An arginine on a loop of the target puts a positive charge among the aromatic side chains of this binding site. The target is the autoproteolytic subunit of translesion error-prone DNA polymerase V from Microvirga makkahensis, and a 90-residue minibinder meets it with its second and third helices.

Target sequence: MFLKTWRADVLTQISGSGTVRVPLYGHVLCAGFPSPAQDYIEEQVELPRWMAPNPAFTFLFKVGGYSMIKARIFPGDLLIVDRSITPANRHVVVVDIDGERSVKRLMIKGGRVRFAFENDEFPPFQMSEHSEYLIFGVVLSTYRRMYEAWT

Starting binder: LPPPVRAFLDEYDEAMDRRGGRGRRSDREDRAVLDQIHIILGVIMQAEETELVSDPSLTQEERQRLRDEFDRRRREIIREARRELRRRRQ

Folding the sequences together gives this model.
Amino acid sequence: MFLKTWRADVLTQISGSGTVRVPLYGHVLCAGFPSPAQDYIEEQVELPRWMAPNPAFTFLFKVGGYSMIKARIFPGDLLIVDRSITPANRHVVVVDIDGERSVKRLMIKGGRVRFAFENDEFPPFQMSEHSEYLIFGVVLSTYRRMYEAWT
Amino acid sequence: LPPPVRAFLDEYDEAMDRRGGRGRRSDREDRAVLDQIHIILGVIMQAEETELVSDPSLTQEERQRLRDEFDRRRREIIREARRELRRRRQ
């Protein structure tokens, strides 16, 4: 069970054993960019194991758009995505919709599936009854370097 | 169609007949059934993918090929399910 306080036992959980290597996809996730016909792996990235608990199912994506800023996902972020997690209501997912891969908020209500932007400046995302979708995986976390070094 | 998906479709049709007799399904209603099939497939095929891809002897290229194969199969199953829903529609 994860403890609610930031104490030594919480830090021990975070510091788990070692690192893992996971693939970074070369394509940037933005609205209107088609899914690649084949996966394109730009490189392997070494992560702490606690960031990728299921490393065989973990993938990194680059964010290029502003559609998810209310989920605190910004251009330049890396998304850590896990295909082994069953998608559920309110998860942030990487999804292919009509051949375009993007990041969305998954909404499941009454057995119905919808996807949403997380930015008030975007109109509601709309899908027709004929749209095809495939959820690639669930976003576990994002990484953004805040420090700028000018040397 | 995978047997669990066919069983779901059969149970859905039976439930609809019992609850209100025969109603015409619309494209919106077909999409709602397909959403539930997406959820069912996600659970079933995630378990299968997890078992196969966890083999430590696989290369990254082999894992990528298996993942692409699972995604292709999911797309094909959903398309077949849509065709079957259309066929069952009066």

All structures and effects on binding described here come from computation rather than experiment. Each variant mutates the template, the best binder so far.

## R67H

On helix 3, binder Arg67 hydrogen-bonds to target Tyr25, rests against Phe59, Arg83 and Phe136, and lies near Arg101. What does R67H do?

Prediction: The mutation is predicted to improve binding, and it enters the template. His67 hydrogen-bonds to the target's Arg83 and Ala56 backbone, and touches Phe57 and Phe59. A mostly neutral ring probably relieves repulsion from the target's arginines.

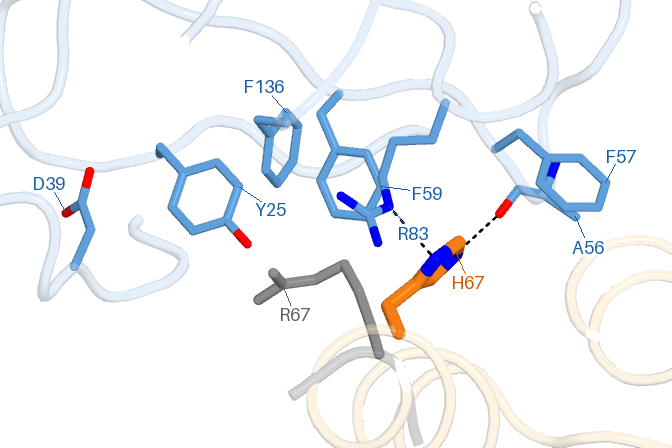
R67H, old side chain gray and new orange, with target residues including Ala56, Phe57, Phe59 and Arg83 in blue. Here and below, any dashes link polar atoms that lie close in one sampled model; a bond that most other predictions lack is treated as absent in the text.

## D71W

Binder Asp71 forms a salt bridge with target Arg83 and touches Leu134. How does D71W fare?

Prediction: Binding is expected to stay about level, so the template stands. Tryptophan covers target Asp96, Leu134, Ile135 and Phe136, perhaps repaying the lost salt bridge with buried surface.

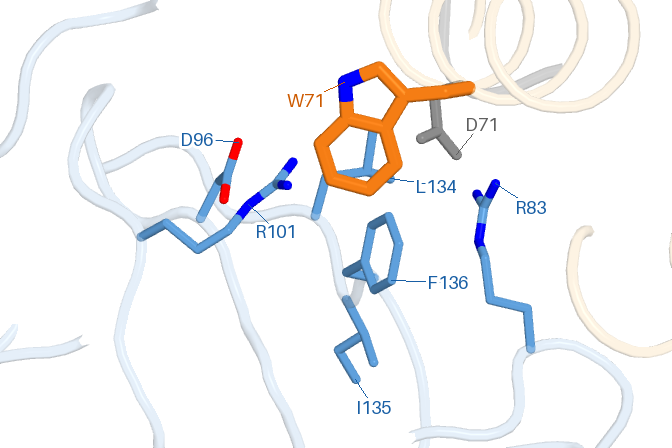
D71W with target Arg83, Asp96, Leu134 and Phe136.

## Q36E

On helix 2, binder Gln36 lies against target Gly111. Does the charge added by Q36E matter?

Prediction: Little change in binding is predicted, and the template is kept. Glutamate makes the same contact and finds no charged partner.

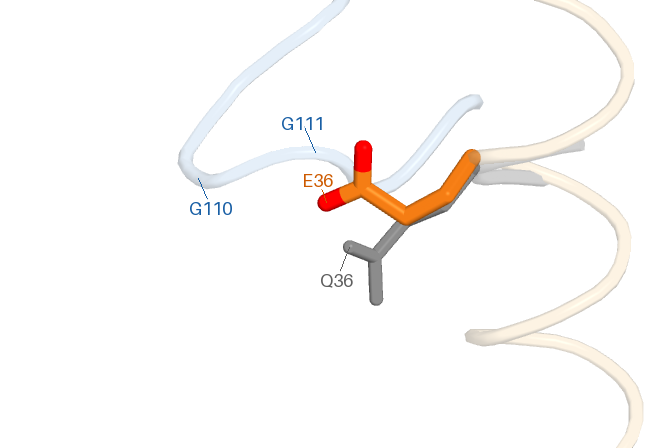
Q36E beside target Gly110 and Gly111.

## H38N

Binder His38 leans on target Tyr133. What follows from H38N?

Prediction: Modelled binding is essentially unchanged, and histidine stays. Asparagine still reaches the tyrosine, suggesting that a ring is dispensable here.

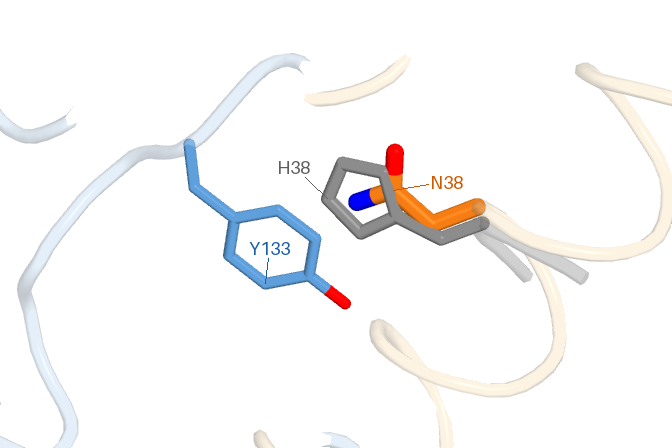
H38N beside target Tyr133.

## D35T

Binder Asp35 sits against target Arg112 and Val113, hydrogen-bonding to the Val113 backbone and to Tyr133. What about D35T?

Prediction: This is predicted to impair binding severely. No reliable bound arrangement emerges. Threonine, branched and uncharged, probably cannot reproduce the carboxylate's hydrogen bonds.

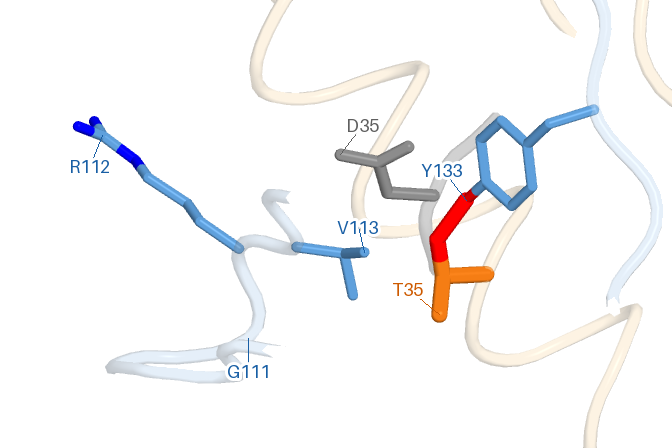
D35T with target Arg112, Val113 and Tyr133.

## D27N, A32D and H38L

Binder Asp27 hydrogen-bonds to target His130, while Ala32 touches target Arg112 and His38 target Tyr133. How do D27N, A32D and H38L combine?

Prediction: Together they are predicted to impair binding greatly. Asp32 gains a salt bridge to target Arg112 and Leu38 keeps the tyrosine contact, but Asn27 only grazes the target, and binder Arg31 changes backbone partners. The losses may outweigh the new bridge, though no single mutation can be blamed.

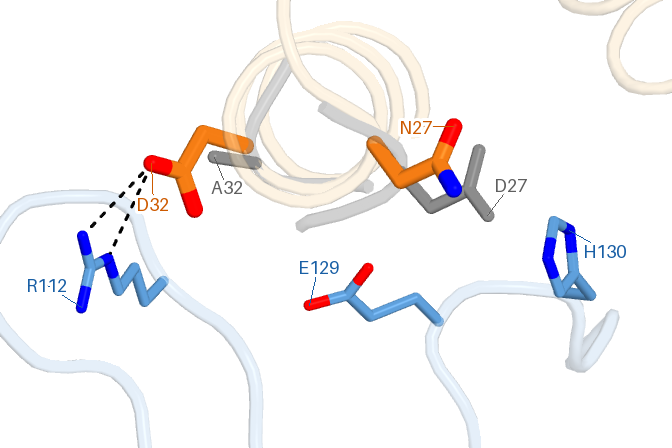
D27N and A32D with target Arg112, Glu129 and His130.

## D35E, H38N and Q64N

Binder Asp35 and His38 share target Tyr133, while binder Gln64 contacts target Tyr25, Ile41 and Phe59. What comes of D35E, H38N and Q64N?

Prediction: The trio is predicted to impair binding sharply, and the binder cannot be placed with confidence. Since H38N alone is tolerated, glutamate's extra length is a plausible cause, although Q64N may contribute.

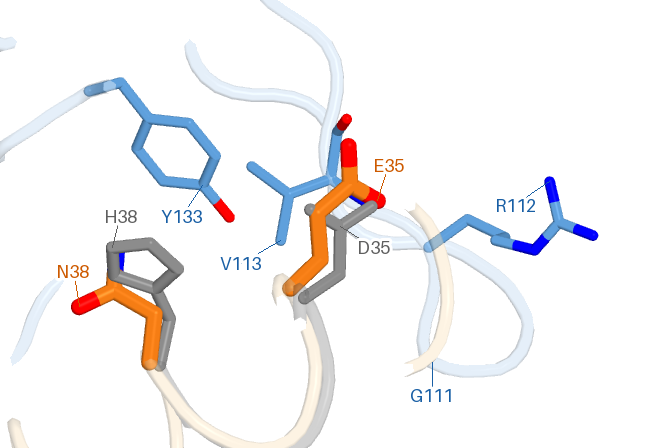
D35E and H38N, laid onto the earlier design's pose, with target Arg112, Val113 and Tyr133.

## S54F

Binder Ser54 just brushes target Phe57. What does an aromatic ring, S54F, bring?

Prediction: It is predicted to impair binding strongly. Phe54 finds no lasting contact, and distant binder Arg31 trades hydrogen bonds to the target's Val113 and Ser128 backbones for Ser131. The local contacts do not explain so large a loss.

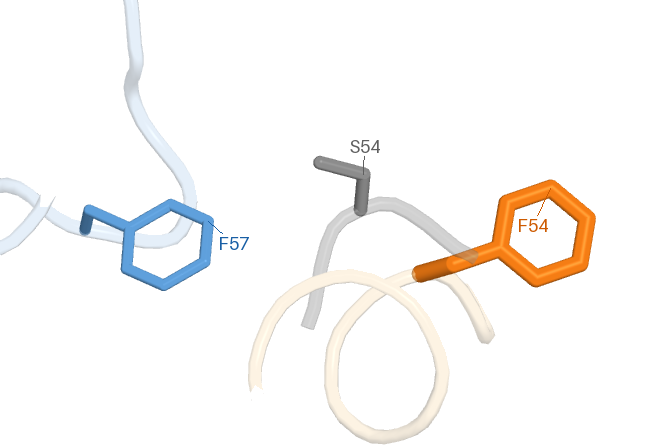
S54F with target Phe57.

## Q36E, Q46V and R74H

Binder Gln36 touches target Gly111, and binder Gln46 meets target Ser84 and hydrogen-bonds to the Arg83 backbone. Binder Arg74 rests on target Leu134, near Arg83. Where do Q36E, Q46V and R74H lead?

Prediction: The set is predicted to improve binding, and all three join the template. Glu36 and His74 keep their predecessors' packing, Val46 lies against target Ser84 and Thr86, and binder Ile39 gains target Ile108 and Val113. Less repulsion from target Arg83 and better packing may both help. Q36E alone is neutral, and the other two cannot be separated.

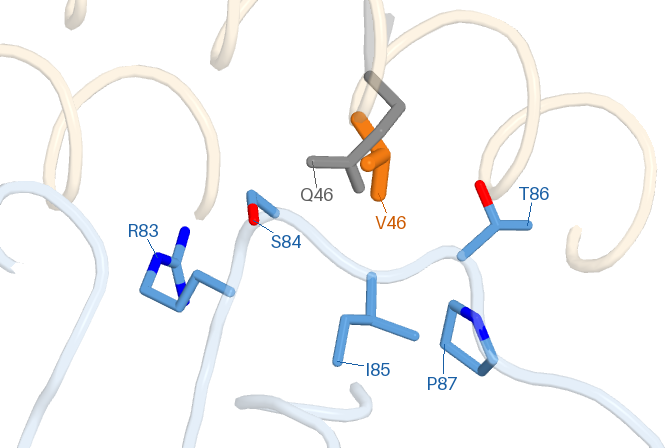
Q46V with target Arg83, Ser84 and Thr86.

## H38I, V53I and H67K

Binder His38 touches target Tyr133, while binder Val53 and His67 meet target Ala56 and Phe57. What is the effect of H38I, V53I and H67K?

Prediction: This variant is predicted to impair binding heavily. The binder shifts, and although Ile38 keeps the tyrosine, Ile53 loses steady contact and Lys67 merely skims target Tyr25. Restoring positive charge near target Arg83 may be part of the cause.

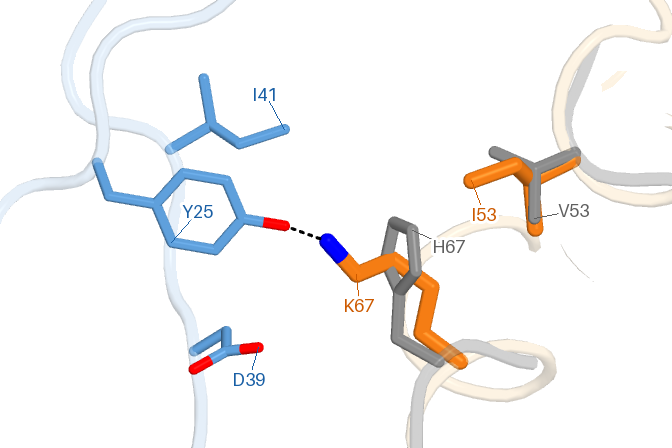
H67K and V53I, the old binder laid onto the new pose, with target Tyr25, Asp39 and Ile41.

## R75L

Binder Arg75 forms a salt bridge with target Asp96 and touches Leu134. Does R75L change anything?

Prediction: Computed binding hardly moves, and arginine is retained. Leucine contacts target Glu132 instead, so the bridge appears replaceable.

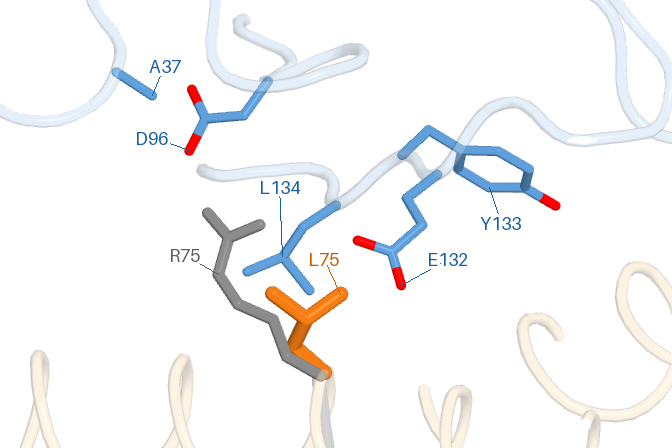
R75L with target Asp96, Glu132 and Leu134.

## D27E, D71L and R75S

Binder Asp27, Asp71 and Arg75 pair with target His130, Arg83 and Asp96, respectively. What happens with D27E, D71L and R75S?

Prediction: These mutations are predicted to impair binding. In a shifted pose, Glu27 has no stable partner, Leu71 touches target Ala37, and Ser75 hydrogen-bonds to target Glu132. Losing several polar pairings at once may let the binder slide.

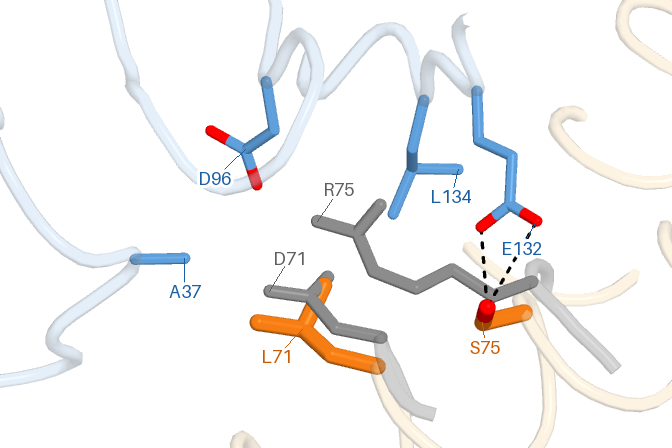
D71L and R75S, the old binder laid onto the new pose, with target Ala37, Asp96 and Glu132.

## D71Y

The template's Asp71 still pairs with target Arg83. How does D71Y compare?

Prediction: Tyrosine is predicted to impair binding. It hydrogen-bonds to target Asp96 and Arg101, but the binder moves and its Asp27 leaves target His130. Since tryptophan is tolerated in an earlier template, this displacement seems a likelier cause than bulk or lost charge.

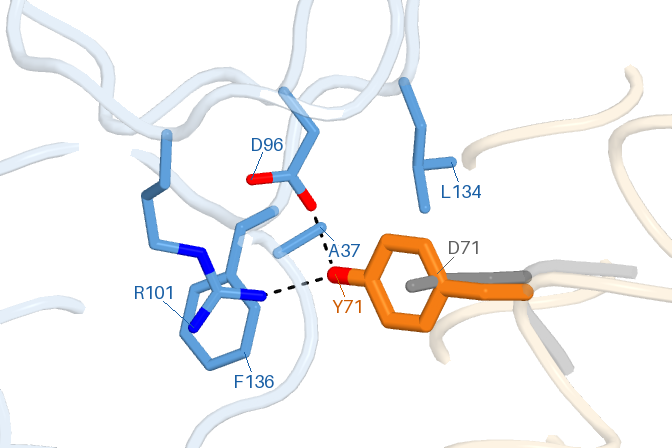
D71Y, the old binder laid onto the new pose, with target Asp96, Arg101 and Leu134.

## R28K, R63K and R75K

Binder Arg28, Arg63 and Arg75 contact target Glu129, Ala56 and Asp96, respectively. What results from R28K, R63K and R75K?

Prediction: Despite conserving charge, they are predicted to impair binding greatly. Lys28 keeps its contact, Lys63 disengages, and Lys75 touches target Leu134 without the salt bridge. Arginine's reach may matter, but R75L also loses that bridge at little cost, so the drop is poorly explained.

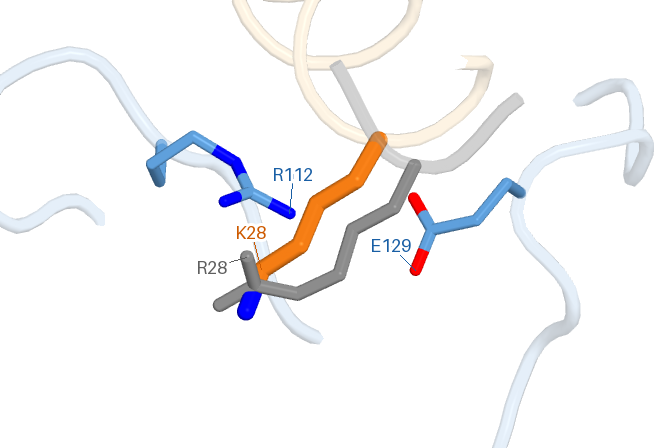
R28K with target Arg112 and Glu129.

## D35Y, Q60E and R82N

Binder Asp35 links target Val113 and Tyr133, and binder Gln60 scarcely reaches target Pro23 and Gln44. Binder Arg82 hydrogen-bonds to the target's Glu129 and Ser131 backbones. What do D35Y, Q60E and R82N do?

Prediction: The combination is predicted to impair binding. Tyr35 reaches target Pro87 and Ile108, Glu60 forms a salt bridge with target Arg21, and Asn82 touches target Glu132. The binder repositions, and these contacts apparently fail to replace the original hydrogen bonds.

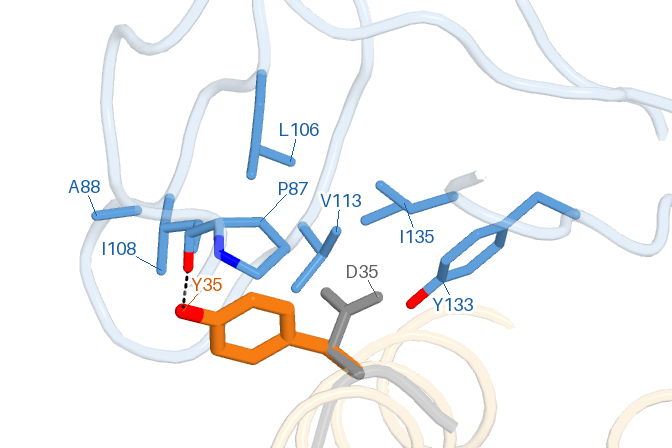
D35Y, the old binder laid onto the new pose, with target Pro87, Ile108, Val113 and Tyr133.

## H38R

Binder His38 still rests on target Tyr133. How is H38R received?

Prediction: Arginine is predicted to impair binding severely. It adds a hydrogen bond to the tyrosine's backbone, but binder Asp35 loses target Arg112, and binder Ile39 loses target Ile108 and Gly111. The long, charged side chain may unsettle its neighbours.

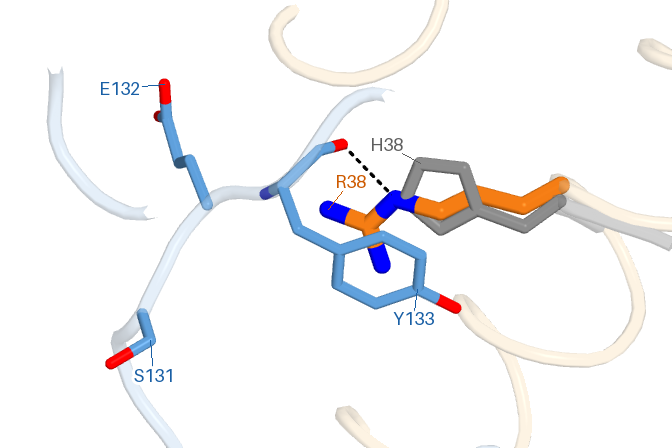
H38R with target Ser131, Glu132 and Tyr133.

## R31F, A32L and I39R

Binder Arg31 hydrogen-bonds to the target's Ser128 backbone, binder Ala32 touches target Arg112, and binder Ile39 nestles against target Ile108, Gly111 and Val113. What of R31F, A32L and I39R?

Prediction: They are predicted to impair binding strongly. Phe31 and Leu32 both touch target Arg112, but Arg39 holds no steady contact. Losing a backbone hydrogen bond and bringing charge to a nonpolar patch could each contribute.

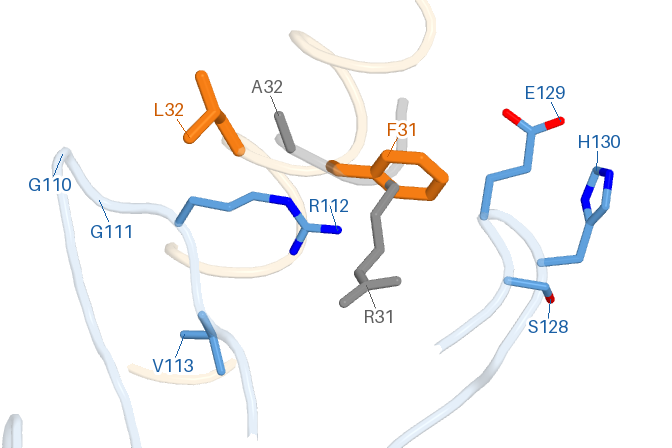
R31F and A32L with target Gly111, Arg112, Ser128 and Glu129.

## What the target wants

The best design carries Q36E, Q46V, R67H and R74H, which together are predicted to improve binding greatly over the start.

Final binder: LPPPVRAFLDEYDEAMDRRGGRGRRSDREDRAVLDEIHIILGVIMVAEETELVSDPSLTQEERQRLHDEFDRRHREIIREARRELRRRRQ

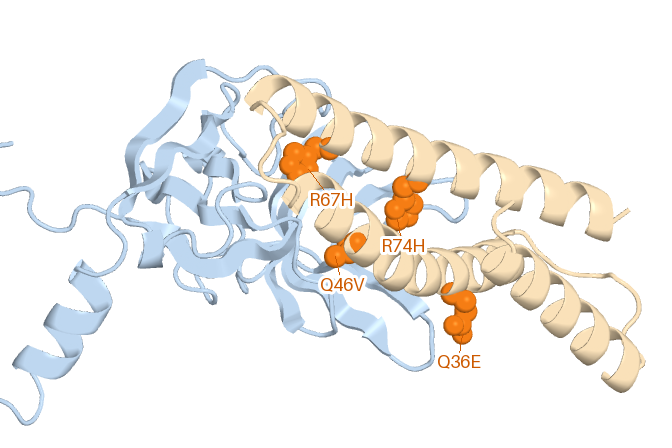
The final complex, target pale blue and binder pale orange, with side chains that differ from the start as orange spheres.

Near target Arg83, the predictions favor less positive charge on the binder: histidine at 67 most clearly, and histidine at 74 jointly with valine at 46. Aspartate suits 71, though tryptophan is tolerated.

Around target Val113 and Tyr133, they favor aspartate at binder position 35 and histidine or asparagine at 38. Combined mutations suggest, less firmly, keeping the binder's nonpolar Ile39 and its Asp27, Arg31 and Arg82, which hydrogen-bond to the loop carrying target His130. Binder positions 36 and 75 allow some variation.

The predictions disfavor threonine at 35, arginine at 38, phenylalanine at 54 and tyrosine at 71, along with new contacts gained by shifting the binder out of its pose.